Engineer: The target is 15-cis-phytoene synthase from Coptis chinensis: MSTATIVLELLVWPIKITNILRDVGEDALAGRVYLPQDELAAFGLSAKDIFAMKVSEKWKEFMKFQIERVRFYFSLAGEGAASFDLAFRLSIWTMLVSYQTVLGEIEDNNYDNLTKKSIWWEDQEASYAATSIH

The starting minibinder is: MSKKTKEKEFEVDGEKAKLIATVEDSTPTIRLEVEDEFIEVTLKRKKKRVRLDLGGMTIIIKYNGKTLIVDLDGEELILN

Backbone model:
Amino acid sequence: MSTATIVLELLVWPIKITNILRDVGEDALAGRVYLPQDELAAFGLSAKDIFAMKVSEKWKEFMKFQIERVRFYFSLAGEGAASFDLAFRLSIWTMLVSYQTVLGEIEDNNYDNLTKKSIWWEDQEASYAATSIH
Amino acid sequence: MSKKTKEKEFEVDGEKAKLIATVEDSTPTIRLEVEDEFIEVTLKRKKKRVRLDLGGMTIIIKYNGKTLIVDLDGEELILN
């Protein structure tokens, strides 16, 4: 397994979690919860709270925990990419920019990723773009 | 037409890089150039705070509709 493969594998989990956090409200409207049940329970939450669209203090603390953990993994991937050629580093940085912007939007919405996702995110759809030109 | 730009040169892993902060018509764009390649982030509409951890540097972007602040590892670029 190459060292580049190791960096990309470090990104698999945090990208998956970021997508789940971004989409949790939309998924709930479709009757789905992808957040780990045991982690929800550790914060006194369940899928029922998500289906109820309840942005409680417990929900906010859970979001802070998930975002901090995801940011940690993104930081590890970024550090691992620093020793690679420019094209690989910029590819990793593009992914880091894209996904950390999503986390920032959740924080800016006071962790209401349950009620605002379907409309509010579409209003902001233009925006966080990164392009490597070579 | 209203366009303000500031830039800062720095090094990443021994290569020259440039951080370019632009506000055009109340729309901020932050661009990180390394040689002939770049990453670009455009912030839309609402006041935004964005934190980017890129492994060895951290960029924090704040925009309130008038003032853009781009912090690169504690060193600020400010556009009013």

The structures and binding changes are all computed predictions, not laboratory measurements.

What does the first trial, V50R on the binder's fifth strand, do?

Analyst: The modelled interaction gets much stronger, and this becomes the current lead. Val50 only grazes the target's Thr101, whereas arginine lies against Gly104 and forms salt bridges with Glu105, Asp108 and Glu125. A long, positive side chain seems well matched to this acidic patch.

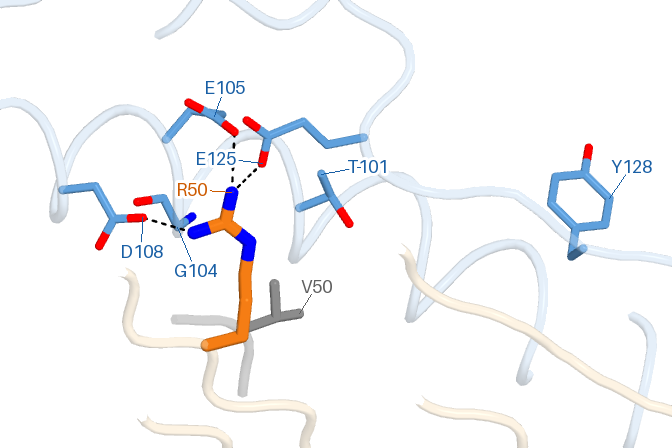
V50R, with the old side chain gray, the new one orange, and target residues including Glu105, Asp108 and Glu125 blue. These views use one predicted model apiece and draw its polar contacts as dashes; the text counts only contacts that most of the models share.

Engineer: What about R50N+R51T, on the same strand?

Analyst: It scores far below the current lead. The binder can't be placed reliably, so its new contacts are unknown. The edits remove both the arginine facing the acidic patch and the one resting on the target's Arg71, and either could matter.

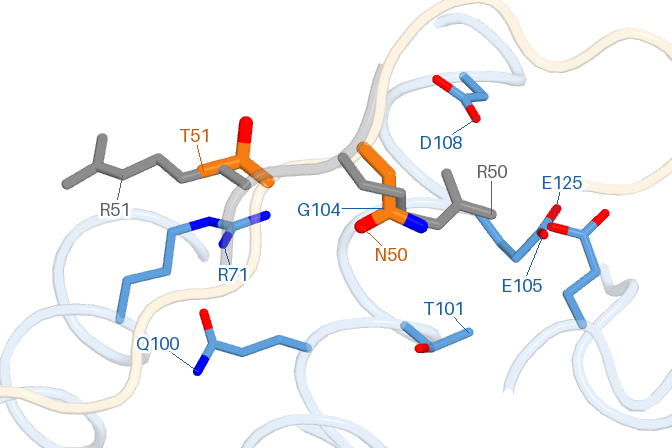
R50N+R51T laid onto the earlier pose, near target Arg71, Glu105 and Asp108.

Engineer: How does F38Y+V41L fare, on the fourth strand?

Analyst: It scores far higher, and both edits join the current lead. Leu41 packs against the target's Val97 and Ala126, which valine hardly reaches, while Tyr38 keeps phenylalanine's backbone hydrogen bond and packing with target Ala129. Fuller hydrophobic contact at 41 is a plausible reason, though neither edit is tested alone.

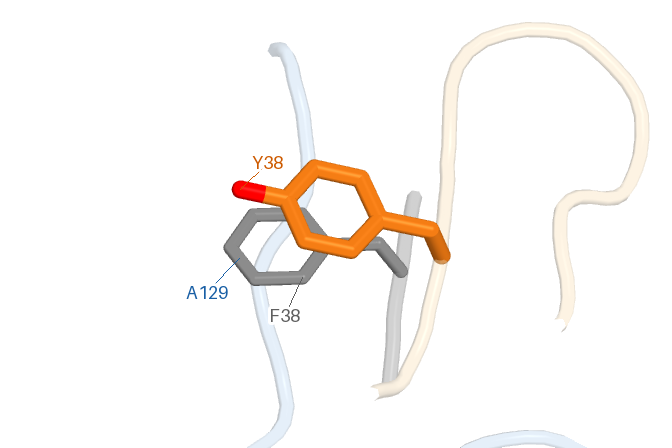
F38Y beside target Ala129.

Engineer: And D13Y+L41K+L54S, changing that strand and two loops?

Analyst: The modelled interaction gets much weaker, with no dependable pose. In the current lead, Asp13 pairs with target Arg89, and the two leucines cover target Val97 and Leu96. Giving up the salt bridge or either nonpolar side chain could be responsible.

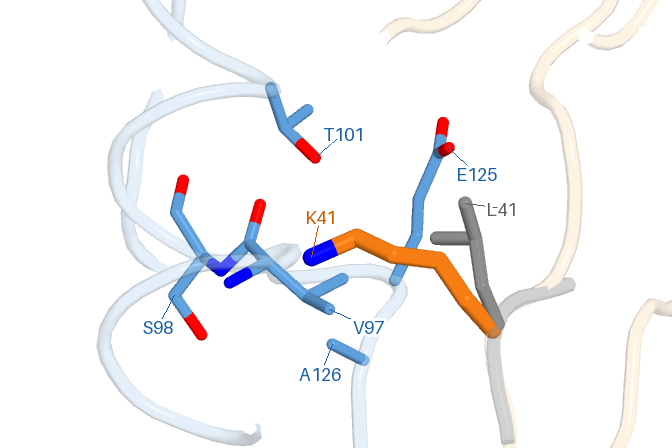
L41K laid onto the earlier pose, near target Val97 and Ala126.

Engineer: What happens with the loop edit L43R?

Analyst: The design falls far below the current lead. Leu43 has no consistent target contact, and arginine only brushes the target's Asp108. Small packing shifts elsewhere don't explain so large a drop.

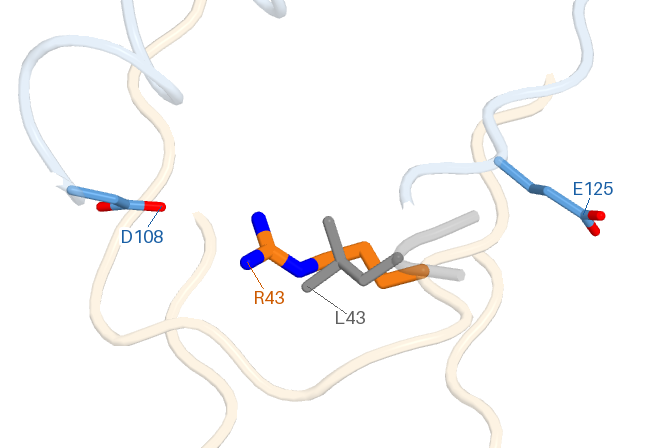
L43R near target Asp108 and Glu125.

Engineer: What of R51Q+L54H, on the fifth strand and the following loop?

Analyst: It scores much lower, and its placement is uncertain. Glutamine can't keep Arg51's salt bridge to target Glu68, and histidine is more polar than the leucine lying on target Leu96. Either change might account for the loss.

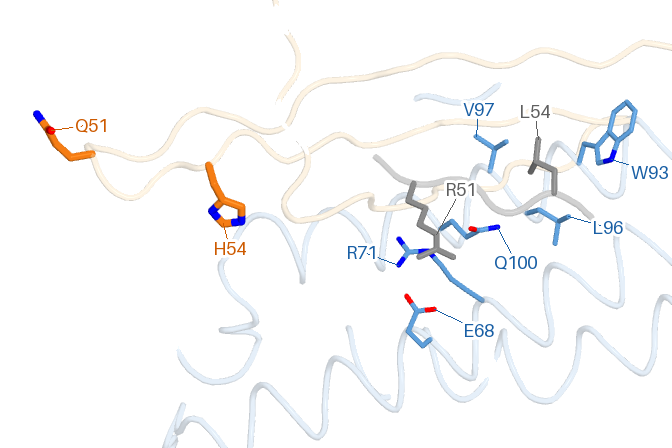
R51Q+L54H laid onto the earlier pose, near target Glu68, Arg71, Trp93 and Leu96.

Engineer: How about E15D+K44G+L52I, in the second strand, a loop and the fifth strand?

Analyst: The modelled interaction gets stronger, making this the current lead. Ile52 keeps leucine's contact with target Val97 and adds Gln100. Asp15 preserves the salt bridge to target Arg89, and Gly44 replaces a lysine that scarcely meets the target. The binder's Asp53 also gains a hydrogen bond to target Ser75. The fifth strand may fit more closely, but no single edit can take the credit.

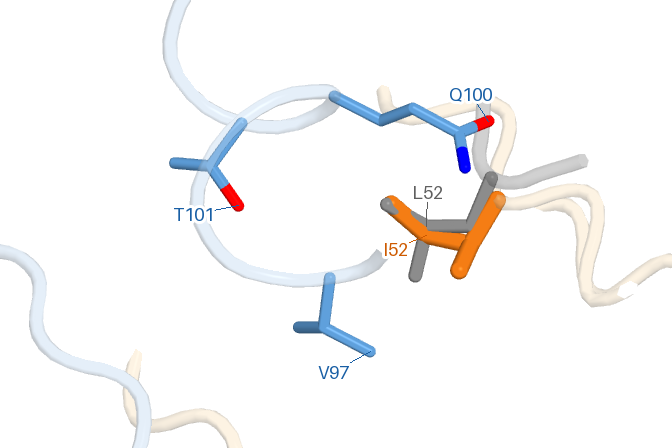
L52I beside target Val97, Gln100 and Thr101.

Engineer: What does V34W+E37N do, on the third and fourth strands?

Analyst: It scores below the current lead. Trp34 extends valine's contact with target Leu86 to Arg89, Leu90 and Trp93, while Asn37 stays on target Leu90 and adds Ile133 and His134. However, the binder's Asp15 loses its salt bridge and Asp53 its bond to target Ser75, which may outweigh the added packing.

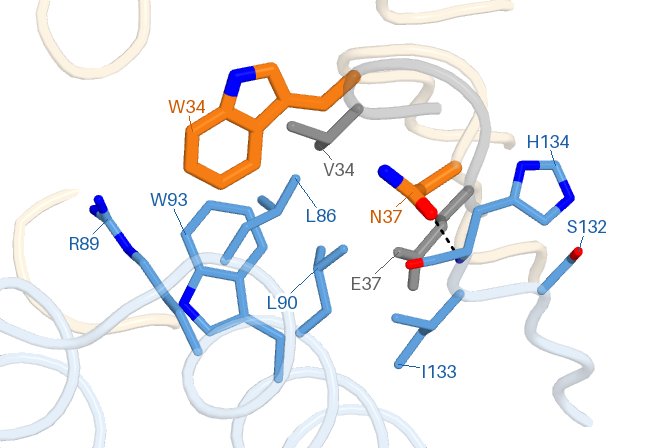
V34W+E37N among target Leu86, Arg89, Leu90, Trp93 and His134.

Engineer: And R50V, restoring the starting residue?

Analyst: The modelled interaction becomes far weaker, and no reliable pose emerges. This single edit isolates Arg50's importance, which probably lies in its salt bridges to target Glu105 and Asp108 and its packing along that helix.

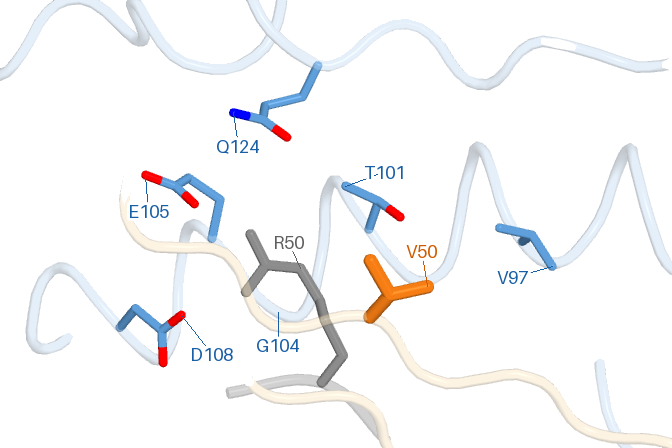
R50V near target Thr101, Glu105 and Asp108.

Engineer: What if a loop edit accompanies it, as R50V+G55L?

Analyst: That also lands far below the current lead. Leu55 reaches the target's Trp93, where glycine only skims Ser75, Gly78 and Glu79. Val50 loses the salt bridges, though, and the new hydrophobic contact apparently can't compensate.

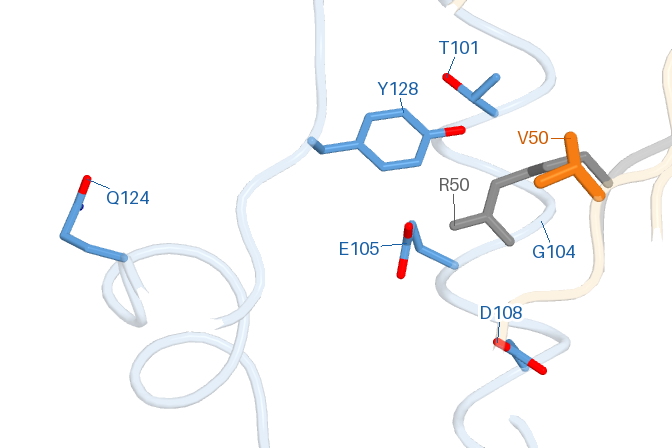
R50V with target Thr101, Gly104, Glu105 and Asp108.

Engineer: How does L41R do, on the fourth strand?

Analyst: It scores about level, so the current lead keeps leucine. Arginine still packs against target Val97 and adds a hydrogen bond to Ser98. Its long nonpolar stem probably stands in for leucine, which cautions against blaming the earlier lysine variant on charge at 41.

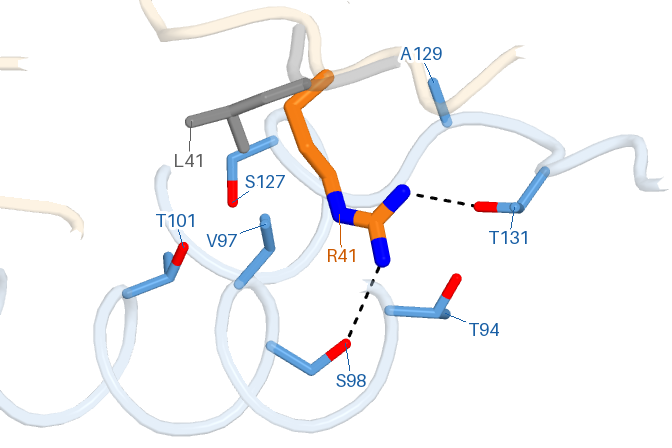
L41R beside target Val97 and Ser98.

Engineer: What comes of R50V+L54I?

Analyst: A much weaker modelled interaction, without a trustworthy pose. The edits replace Arg50 and the leucine lying on target Trp93 and Leu96. Since R50V alone causes a large drop, this says little about isoleucine at 54.

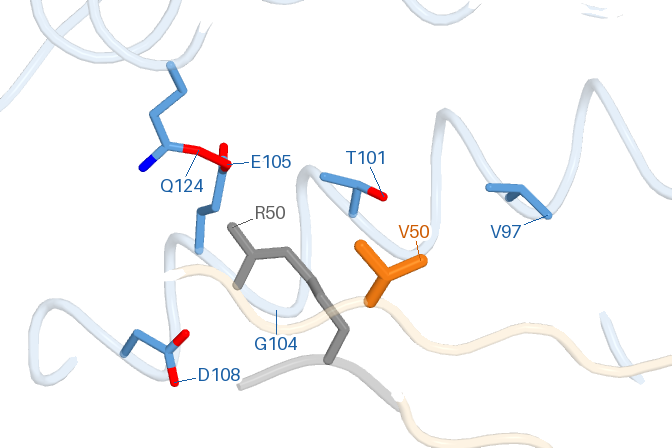
R50V near target Val97, Glu105 and Asp108.

Engineer: And R50W+R51K?

Analyst: The pair scores far below the current lead. Trp50 covers the same stretch of target helix and hydrogen bonds to Asp108, but forms no salt bridges. Lys51 stays positive yet loses arginine's pairing with target Glu68. Bulk seems a poor substitute for these charge pairs, although the two effects can't be separated.

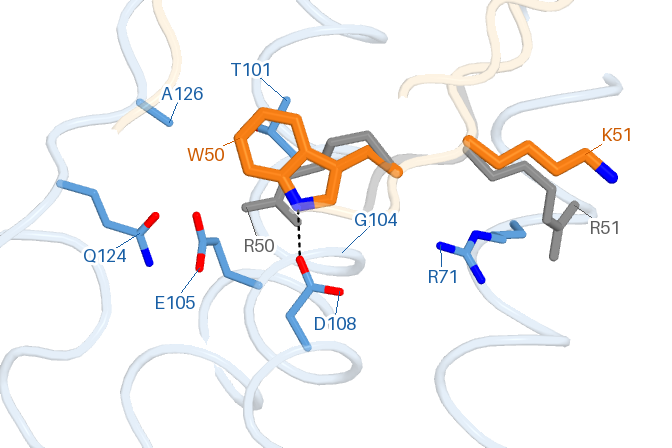
R50W+R51K near target Arg71, Glu105 and Asp108.

Engineer: What does E37D change, on the fourth strand?

Analyst: The modelled interaction is essentially unchanged, and the edit isn't kept. The shorter acid still rests on target Leu90 and adds packing and a hydrogen bond with His134. That residue ends the target chain, so it may be too mobile to offer much.

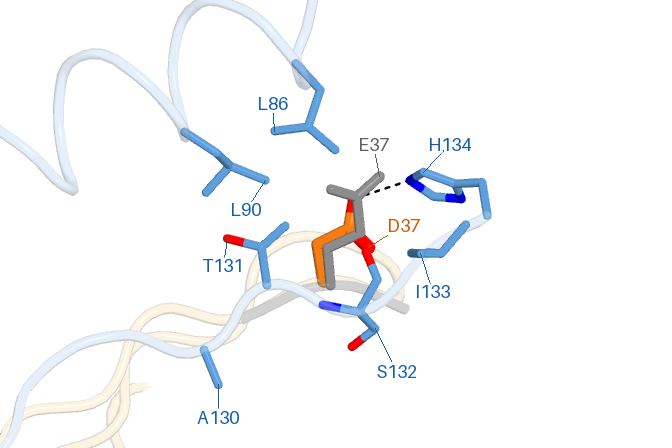
E37D beside target Leu90 and His134.

Engineer: How about V34N+Y38F, on the third and fourth strands?

Analyst: It scores much lower. Asn34 still meets target Leu86, and Phe38 gains packing and a backbone hydrogen bond with target Ser132, whereas Tyr38 has no stable contact in the current lead. Elsewhere, the binder's Asp13 loses its salt bridge and Leu41 its packing on target Val97. A polar amide may suit Leu86 poorly, but either edit could contribute.

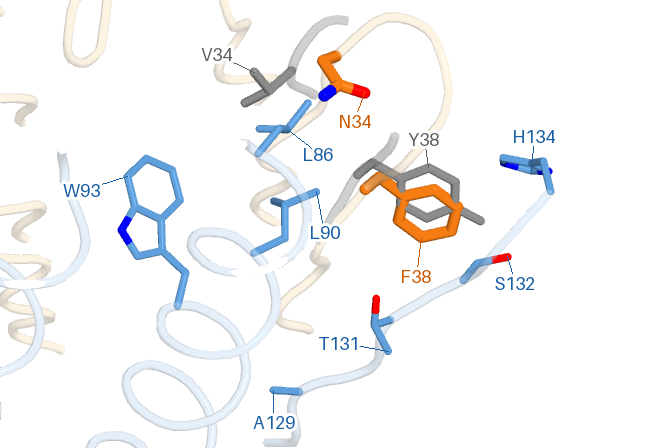
V34N+Y38F near target Leu86 and Ser132.

Engineer: What happens with I39P, within the fourth strand?

Analyst: The modelled interaction gets far weaker. Ile39 sits against the target's Leu90 and Trp93, while proline makes only glancing contact with Leu90 and Thr94. Proline also lacks a backbone amide hydrogen and may distort the strand, consistent with contacts lost at binder Asp13, Leu41 and Asp53.

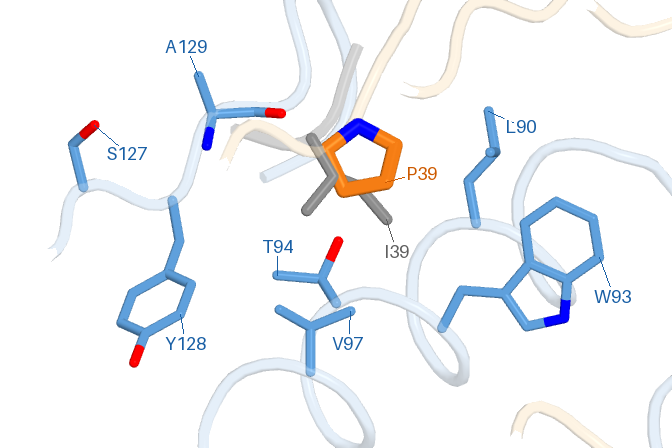
I39P near target Leu90, Trp93 and Thr94.

Engineer: And D13N+G44K+K48R, in two loops and the fifth strand?

Analyst: It scores below the current lead. Asn13 hydrogen bonds to the backbone of target Ala82 but gives up the salt bridge to Arg89. Lys44 adds only faint contact, and Arg48 keeps target Glu105 while trading Asp123 for Asp108. The lost charge at 13 is one possible cause, though it isn't isolated.

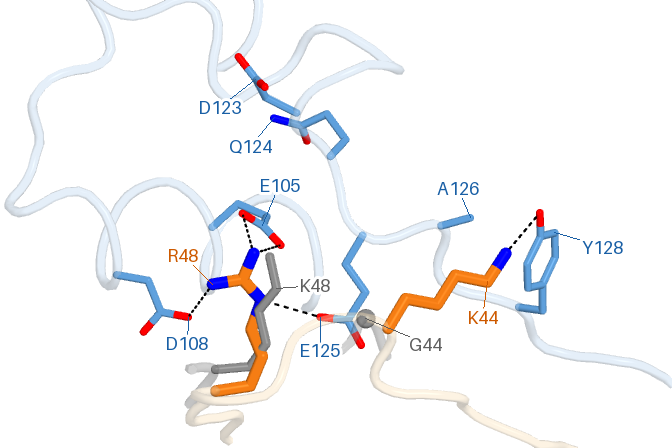
G44K+K48R near target Glu105, Asp108, Asp123 and Glu125.

Engineer: Which design is best overall?

Analyst: The one carrying E15D+F38Y+V41L+K44G+V50R+L52I, which scores far above the start and has a confidently predicted interface. Its sequence is: MSKKTKEKEFEVDGDKAKLIATVEDSTPTIRLEVEDEYIELTLGRKKKRRRIDLGGMTIIIKYNGKTLIVDLDGEELILN

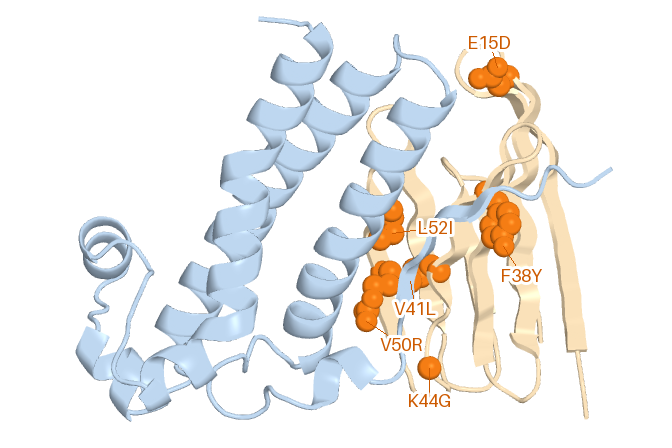
The final complex, with the target pale blue, the binder pale orange, and side chains that differ from the start as orange spheres.

Engineer: What does this target want from a binder?

Analyst: The predictions favor a hydrophobic center flanked by complementary charges. The clearest preference is arginine at binder position 50, reaching the target's Glu105 and Asp108. The binder's Lys48 and Arg51 pair with target acids too, while Asp13 and Asp15 meet target Arg89, though those positions change only in combined edits.

In the center, the favored design lays Val12, Leu32, Val34, Ile39, Leu54 and Met57 across the target's Leu86, Leu90, Trp93 and Leu96, with Leu41 and Ile52 on target Val97. Position 41 accepts leucine or arginine, and position 37 either acid.

The predictions argue against replacing Arg50, putting proline at 39 or arginine at 43, and, less certainly, against polar residues at 34 or 54 and tryptophan at 34. Extra contacts seem to offer little when they come at the expense of existing salt bridges.